# Designing an antibody Fv against a GIY-YIG nuclease

The target, a GIY-YIG nuclease family protein from Bacteroidota, possibly a single domain: MEHYYVYIIQSEVDGSFYKGFTTDYLKRLAAHNAGLFTYTSRKIPWKLVYVEELPSTKEALQKEWM

The starting Fv: VH: QVHLVQSGAEVKKPGASVKVSCKASGYTFTDYSIHWVRQAPGQRLEWMGWIPPGFGSTRYSQKFQDRVTITRDTSASTAYMELSSLRSEDTAVYYCALIGLPDKGKLIVIWGQGTMVTVSS VL: DIVMTQSPDSLAVSLGERATINCKSSQNLLSSNLNNGIPAWYQQKPGQPPKLLFYWTDDRASGVPDRFSGSGSGTDFTLTISSLQAEDVAVYYCHQSNSNSNTFGGGTKVEIK

Here is the predicted structure of the unmutated complex.
């Protein structure tokens, strides 16, 4: 079974936030900080400030708009 | 397919500078980070610095910070690494590498063929 | 910088036997710490650039044979070749990538006994 998480990271450069969702937030944080995503690469490094496991893995995709 | 082609071998005297080019084909150049890595004969791989995708700022290894400049020309799909104040211990093969996740979760790492830089009197 | 310490420095293994290479990072790579990074394994043959084998401990790169496997935790990482073949003779490097730097291990030379 696959679990989905909503996560929020905060830039150490300017304090701005980025919200995403993933099945593995530790790997996703590492990917942001390794420059694997163009948008967040501008403000590396990032720290993880919030994680929430979603109620249902498949239905959680609809909550991305909240 | 992505291919990286680096400029040809260089022979330099101590105190000179060298600029190695790395031309990419087959992919959107700005979607990848660009890394420069060198390897002296018989030695381990040594990271020199990188330029993140998009408009992210270049970062350098502490060891090379004062002597290395990494740049990118997106219209020519080419990255450059310039190393100044060359010494004999800078004799190495210099590699460029592209790293990215263009297809949602599959890490892609493409290496150039390497450029031999020889520093001798 | 995060130090990647590889062992052994060299390894001689008979054809068809198991080869095991270990790597230890000086900091936890798979955590929520600011030094969170991506561990990886590379294979390098003489005169060639490195080739990616694994990342995030056990994610296999395209085209890597099934006899190679990766495993590990936040500081301890292992590359295993279950049945060594002649074309596996190479130097293997562990590596990490994070926001500050990339670092390679010292390499492990794998030979046929």
């Amino acid at each position: 079974m696959e679990h989905y998480y909503v996560y929020i990271i905060q830039s150490e450069v300017d304090g701005s936030f980025y919200k995403g969702f993933t099945t593995d937030y530790l790997k996703r944080l590492a990917a942001h900080n390794a420059g694997l995503f163009t948008y967040t690469s501008r403000k590396i490094p990032w720290k993880l400030v919030y994680v929430e496991e979603l109620p249902s893995t498949k239905e959680a995709l609809q909550k991305e708009w909240m | 397919q992505v291919h990286l082609v680096q400029s040809g071998a260089e022979v330099k005297k101590p105190g000179a500078s060298v600029k190695v080019s790395c031309k990419a084909s087959g992919y959107t150049f700005t979607d990848y980070s660009i890394h420069w890595v060198r390897q002296a004969p018989g030695q381990r791989l040594e990271w020199m610095g990188w330029i993140p995708p998009g408009f992210g700022s270049t970062r350098y290894s502490q060891k090379f910070q004062d002597r290395v400049t990494i740049t990118r020309d997106t219209s020519a799909s080419t990255a450059y690494m310039e190393l100044s104040s060359l010494r004999s211990e800078d004799t190495a093969v210099y590699y460029c590498a592209l790293i990215g996740l263009p297809d949602k979760g599959k890490l892609i790492v493409i290496w150039g063929q390497g450029t031999m830089v020889t520093v001798s009197s | 910088d995060i130090v990647m310490t590889q062992s052994p420095d060299s390894l001689a293994v008979s054809l068809g036997e198991r080869a095991t290479i270990n790597c230890k990072s000086s900091q936890n790579l798979l955590s929520s710490n600011l030094n969170n990074g991506i561990p990886a394994w590379y294979q390098q043959k003489p005169g060639q650039p490195p080739k990616l084998l694994f990342y995030w401990t056990d994610d296999r790169a395209s085209g890597v044979p099934d006899r190679f496997s990766g495993s590990g935790s936040g500081t301890d990482f292992t590359l295993t070749i279950s049945s060594l073949q002649a074309e596996d003779v190479a130097v293997y490097y562990c590596h990490q990538s994070n926001s500050n730097s990339n670092t390679f291990g010292g390499g492990t030379k794998v030979e046929i006994k």

The site spans the target's helical residues between Leu26 and Arg42, including the Gly35–Phe37 loop, with flanking segments at Phe21–Thr23 and Ile44–Leu48. All structures and outcomes here come from computer prediction, and none from experiment. Numbering is sequential along each chain, and binder residues are marked VH or VL. Each variant is built on, and compared with, the incumbent, the best design so far.

## Variant 1

VH Gly100 goes to Thr and VL Asp58 to Glu. The starting design has no reliable placement on the target, so neither old residue has known contacts. Expected binding is essentially unchanged. The placement remains uncertain, and the start stays the incumbent.

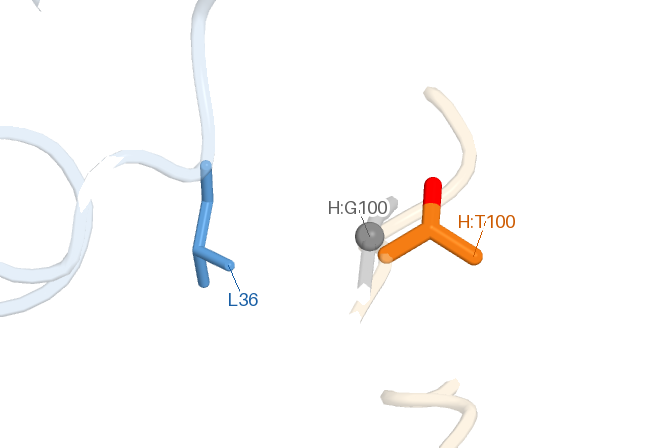
VH Gly100 to Thr with target Leu36; in close-ups, old side chains are gray, new ones orange and target residues blue. These views use one predicted model apiece and draw its polar contacts as dashes; a bond that most other predictions lack is treated as absent in the text.

## Variant 2

The mutations are VH Ser33 to Tyr and VH Gly54 to Ala, again without established contacts. This variant is expected to be a weaker binder. Both add bulk, but with no dependable pose the cause cannot be traced.

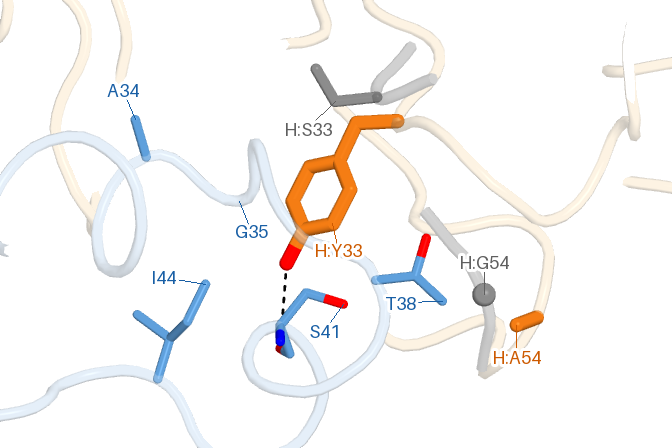
VH Ser33 to Tyr and Gly54 to Ala, with target Gly35, Thr38 and Ser41.

## Variant 3

In CDR-L1, whose partners are likewise unknown, VL Ser31 goes to Val and VL Asn36 to His. Weaker binding is expected. The model still settles on no pose that could explain it.

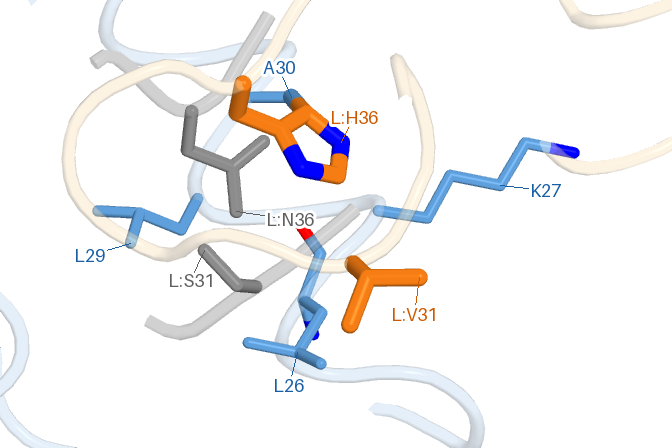
VL Asn36 to His and Ser31 to Val, with target Leu26, Lys27, Leu29 and Ala30.

## Variant 4

Two more residues without assignable contacts change: VH Pro52 to Asn, in CDR-H2, and VL Asn36 to Ser. The result is expected to be a stronger binder and becomes the incumbent.

A credible pose appears. VH Asn52 hydrogen-bonds to target Thr38 and the Gly35 backbone and rests against Ser41, while VL Ser36 grazes the target helix. An amide can donate hydrogen bonds that proline cannot, which plausibly anchors the loop, though neither mutation is tested alone.

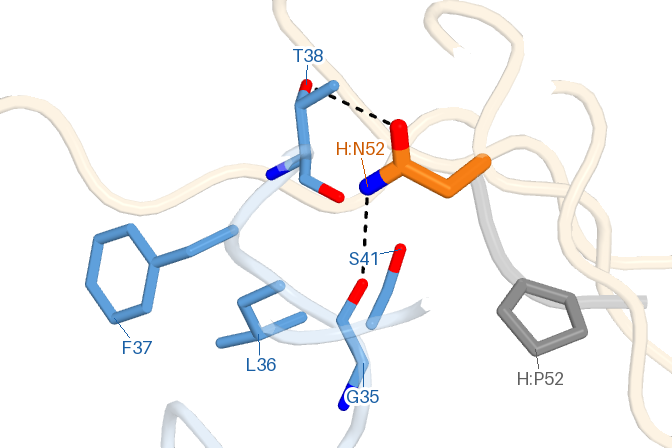
VH Pro52 to Asn, with target Gly35, Thr38 and Ser41.

## Variant 5

VH Leu107, which brushes target Leu36, goes to Tyr. VL Ser99, which lies against target Asn33 and Pro45, goes to Thr. A much weaker binder is expected, and the pose becomes uncertain again. Either the ring or the added branch may crowd the interface.

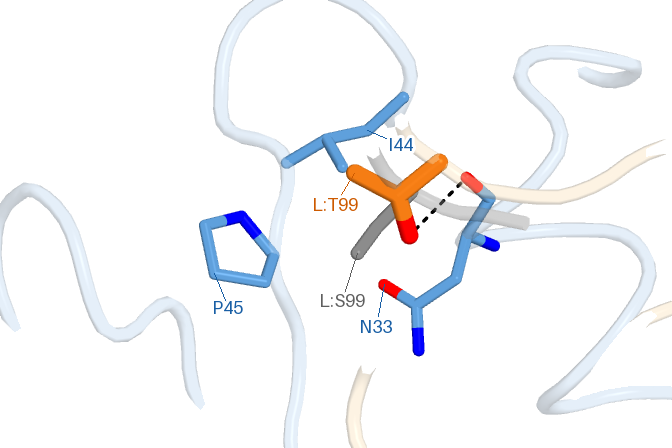
VL Ser99 to Thr, with target Asn33, Ile44 and Pro45.

## Variant 6

The sole mutation is VH Ser57 to Asn, in CDR-H2, where the serine hydrogen-bonds to target Ser41. This design is expected to bind more strongly and takes over as incumbent.

VH Asn57 bonds to both the side chain and backbone of target Ser41 and packs against Arg42. VH Asn52 also gains a bond to Ser41, although VH Ser33 loses one to target Gly35. The longer amide probably reaches polar partners that a hydroxyl cannot serve at once.

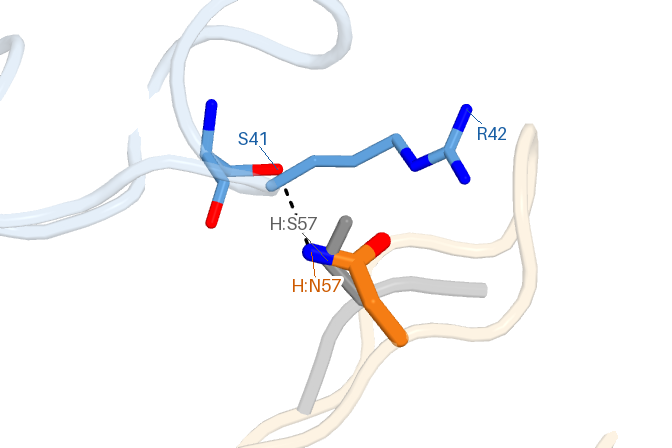
VH Ser57 to Asn, with target Ser41 and Arg42.

## Variant 7

VH Arg59, resting on target Ile44, goes to Glu, and VL Ser99, against target Asn33, goes to Asn. The pair is expected to weaken binding.

VL Asn99 makes a backbone hydrogen bond with target Asn33 and touches Ile44. However, VH Glu59 has no lasting contact, and VH Asn52 loses its bond to target Gly35. The losses may outweigh the gains.

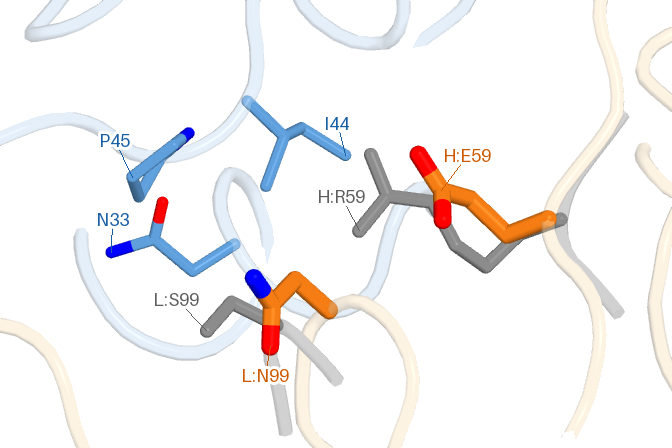
VL Ser99 to Asn and VH Arg59 to Glu, with target Asn33, Ile44 and Pro45.

## Variant 8

VH Leu101, packed on target Phe37, goes to Phe, while VL Ser99, beside target Asn33, goes to Gln. The expectation is a weaker binder.

Both larger residues reach further, VH Phe101 adding target Leu36 and VL Gln99 adding Pro45. The contacts do not explain the decline: touching more need not mean fitting better.

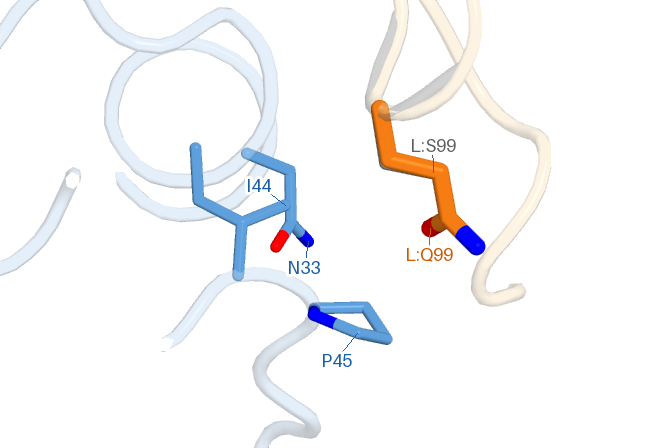
VL Ser99 to Gln, with target Asn33, Ile44 and Pro45.

## Variant 9

VH Phe55, lying across target Thr38, Tyr39 and Arg42, goes to Leu, and VH Leu101, on target Phe37, to Glu. VL Asp58, which makes no regular contact, goes to Asn, and VL Ser97, just touching target Ala34, to Ala. This combination is expected to be a far weaker binder.

VH Leu55 no longer reaches target Tyr39, and VH Glu101 sets a charge against the Phe37 ring. Either could be costly. The VL positions keep their previous contacts.

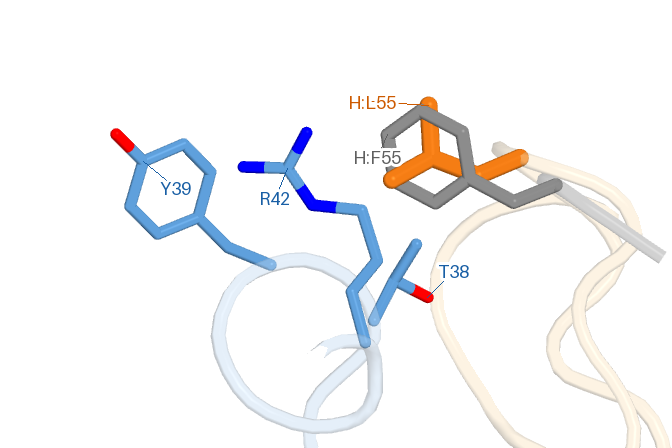
VH Phe55 to Leu, with target Thr38, Tyr39 and Arg42.

## Variant 10

VH Asn52, bonded to target Gly35, Thr38 and Ser41, goes to Asp, and VH Arg59, on target Ile44, to Tyr. Two residues that skim the target's Ala34–Leu36 stretch also change: VH Ser33 to His and VL Ser97 to Trp. Expected binding falls sharply.

No trustworthy pose remains. Aspartate cannot ordinarily donate a hydrogen bond to a backbone carbonyl, and the new rings may lack room, but these causes cannot be separated.

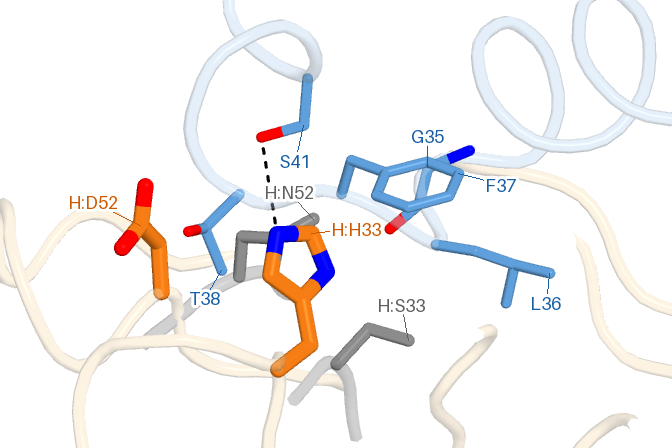
VH Asn52 to Asp and Ser33 to His, with target Gly35 through Thr38 and Ser41.

## Variant 11

VH Gly105, a CDR-H3 residue with no persistent contact, goes to Leu. The variant is expected to bind about as well as the incumbent, which stays.

The leucine meets target Asp24 and Lys27, while VH Arg59 leaves target Ile44. Nonpolar packing against charged residues may offer little.

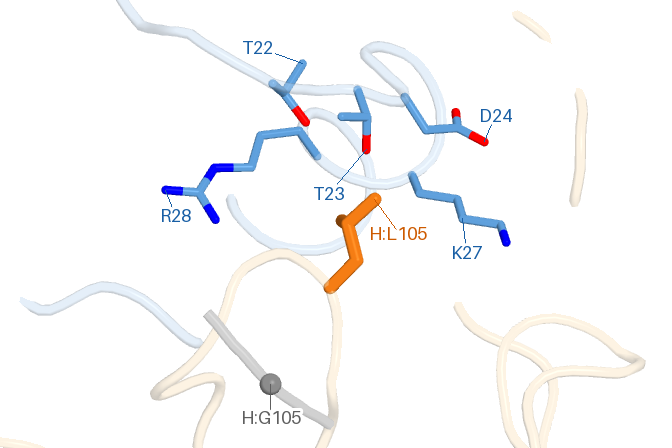
VH Gly105 to Leu, with target Asp24, Lys27 and Arg28 and the old binder overlaid on the new pose.

## Variant 12

VL Ser31 goes to Leu and VL Asn100 to Tyr; neither holds a target contact. VL Asn98, grazing target Asn33 and Ala34, goes to Gly, and VL Ser99, against target Asn33, to Ala. Together they are expected to make a stronger binder, and all are carried forward.

VL Leu31 packs on target Leu26 and Lys27, and VL Asn33 now packs on target Leu48. VL Ala99 makes a backbone bond with target Asn33, while VL Tyr100 brushes Pro45. Added nonpolar packing and a compact CDR-L3 could both help, but the credit cannot be divided.

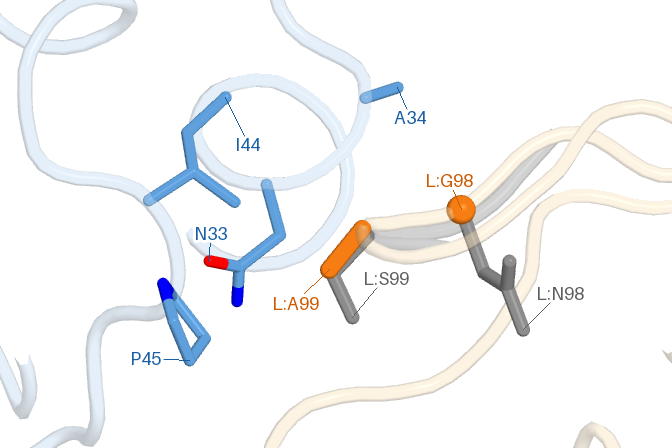
VL Ser99 to Ala and Asn98 to Gly, with target Asn33, Ala34, Ile44 and Pro45.

## Variant 13

VL Asn33, backbone-bonded to target Leu48, goes to Tyr, and VL Ala99, backbone-bonded to target Asn33, returns to Ser. VL Ser36, grazing target Ala30, goes to Thr, and the noncontacting VH Gly105 to Leu. We expect a weaker binder.

VL Tyr33 keeps its bond, but VL Ser99 retains only glancing contacts, which may explain the decline. VL Thr36 and VH Leu105 hold no contact.

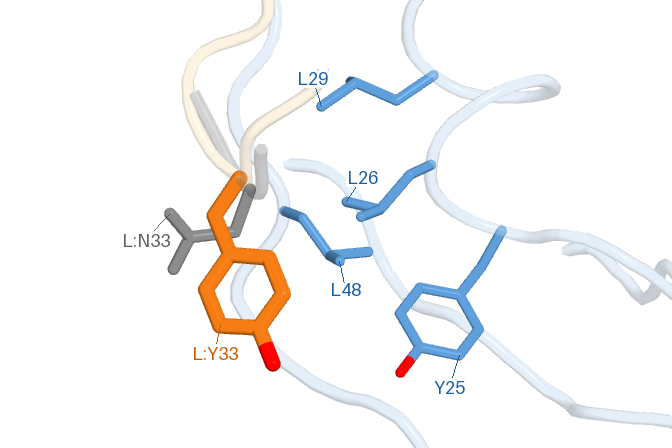
VL Asn33 to Tyr, with target Tyr25, Leu26, Leu29 and Leu48.

## Variant 14

VH Lys104, in CDR-H3, goes to Glu, and VL Gly37, in CDR-L1, to Pro. Neither old residue engages the target consistently. Stronger binding is expected, making this the incumbent.

VH Glu104 hydrogen-bonds to target Thr22 and Thr23, including the Thr23 backbone, and VL Trp56 gains packing on target Ala30. VL Pro37 makes no steady contact but may stiffen its loop. The new bonds are conspicuous, yet need not be the cause.

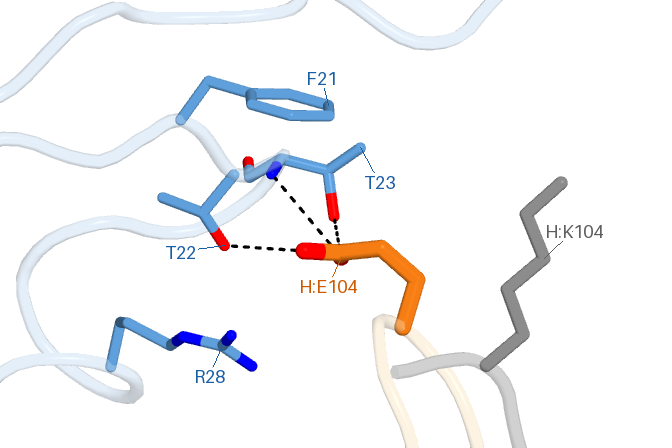
VH Lys104 to Glu, with target Phe21, Thr22, Thr23 and Arg28.

## Variant 15

VH Phe55, covering target Thr38, Tyr39 and Arg42, goes to Gly, and VL Ser36, grazing target Ala30, to Ala. The variant is expected to be a drastically weaker binder.

VH Gly55 scarcely meets the target, whereas VL Ala36 keeps the same light touch. Together with variant 9, this points to the aromatic ring, though both variants carry other mutations.

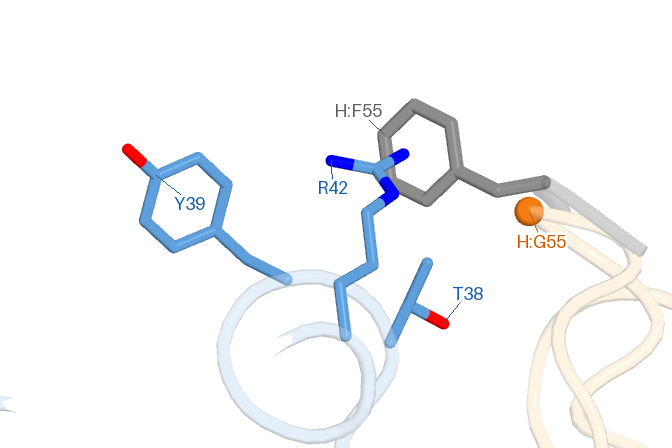
VH Phe55 to Gly, with target Thr38, Tyr39 and Arg42.

## Variant 16

VL Asn33, packed against and backbone-bonded to target Leu48, goes to Pro. VL Pro39, which has no regular target contact, goes to Val. A weaker binder is the expected result.

VL Pro33 keeps Leu48 and adds target Leu26. Elsewhere some bonds form, but VH Thr30 loses its bond to target Thr38, and VL Asn35 and Ala99 lose interactions with target Asn33. A change in loop shape may shift the whole fit.

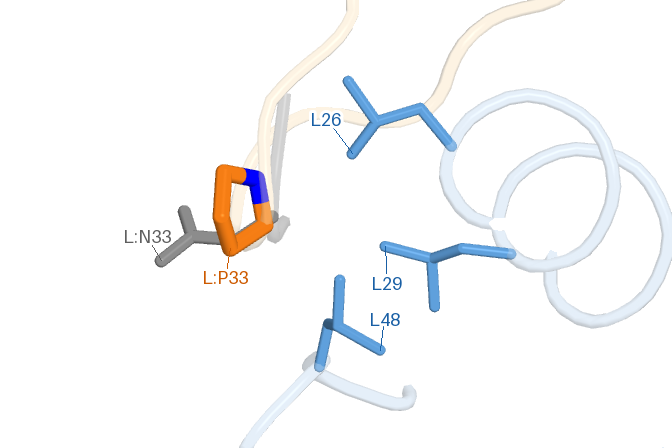
VL Asn33 to Pro, with target Leu26, Leu29 and Leu48.

## Variant 17

VL Asn33, on target Leu48, again goes to Pro, now paired with the noncontacting VH Gly105 to Leu. Expected binding holds level, so the incumbent remains.

VL Pro33 preserves the backbone bond. VH Leu105 packs on target Asp24, Lys27 and Arg28, and VH Glu104 gains a salt bridge to Arg28, without net benefit. Proline seems tolerated, casting suspicion on VL Pro39 to Val in variant 16.

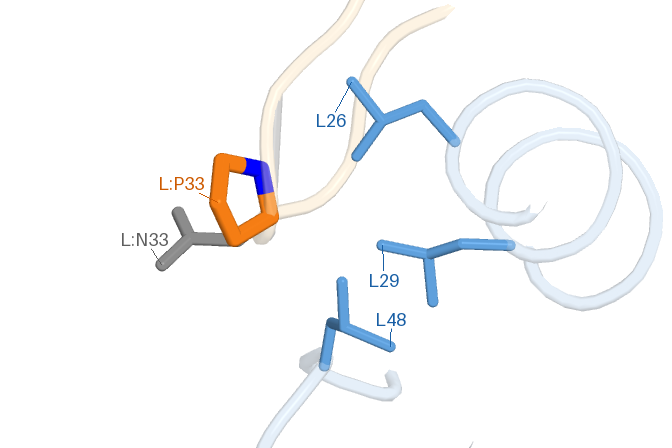
VL Asn33 to Pro, with target Leu26, Leu29 and Leu48.

## Variant 18

VH Glu104, hydrogen-bonded to target Thr22 and Thr23, goes to Arg. The variant is expected to be neither stronger nor weaker, and the incumbent stays.

The arginine holds no target contact, so the glutamate's bonds appear dispensable. VL Pro37 may therefore account for more of variant 14's gain than its contacts suggest.

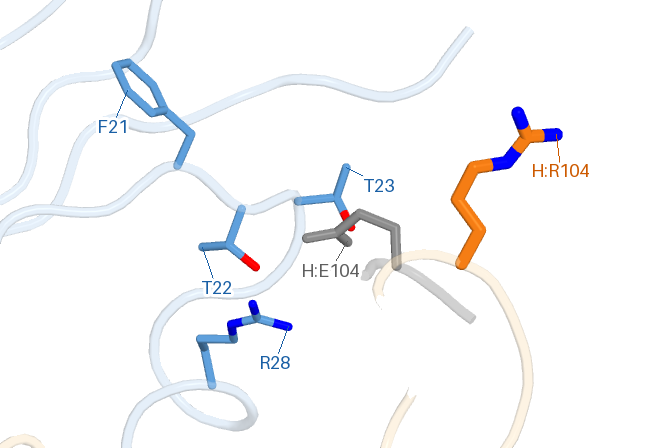
VH Glu104 to Arg, with target Phe21, Thr22, Thr23 and Arg28.

## What the target wants

Variant 14 is the best design, with a confidently modelled interface, and is expected to be a far stronger binder than the start. It carries VH Asn52, Asn57 and Glu104, and VL Leu31, Ser36, Pro37, Gly98, Ala99 and Tyr100.

Final sequence: VH: QVHLVQSGAEVKKPGASVKVSCKASGYTFTDYSIHWVRQAPGQRLEWMGWINPGFGNTRYSQKFQDRVTITRDTSASTAYMELSSLRSEDTAVYYCALIGLPDEGKLIVIWGQGTMVTVSS VL: DIVMTQSPDSLAVSLGERATINCKSSQNLLLSNLNSPIPAWYQQKPGQPPKLLFYWTDDRASGVPDRFSGSGSGTDFTLTISSLQAEDVAVYYCHQSGAYSNTFGGGTKVEIK

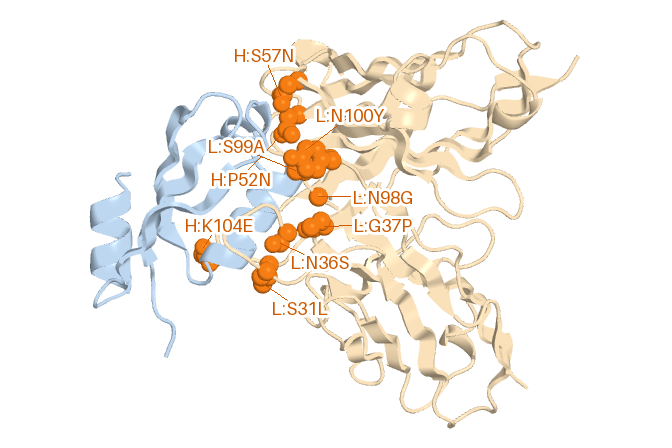
The final complex, with the target pale blue, the binder pale orange and side chains that differ from the start as orange spheres.

In CDR-H2, the predictions favor neutral amides at VH 52 and 57, bonding to target Gly35 and Ser41, and an aromatic ring at VH 55 over target Thr38, Tyr39 and Arg42. Only VH Asn57 is shown to help on its own. Nearby, VH Trp50 covers target Gly35, Ser41 and Ile44, while aliphatic VH Ile99 and Leu101 meet target Leu36 and Phe37.

In the light chain, they favor nonpolar packing along the target helix from VL Leu31, Ile38 and Trp56, alongside a salt bridge from VL Asp59 to target Lys27. Backbone bonds link VL 33 to target Leu48 and a small VL Ala99 to target Asn33.

The predictions argue against shrinking VH Phe55 and, more tentatively, against acids at VH 52, 59 or 101, larger residues at VL 99 and replacing VL Pro39. Extra contacts from VH 104 and 105 bring little predicted benefit.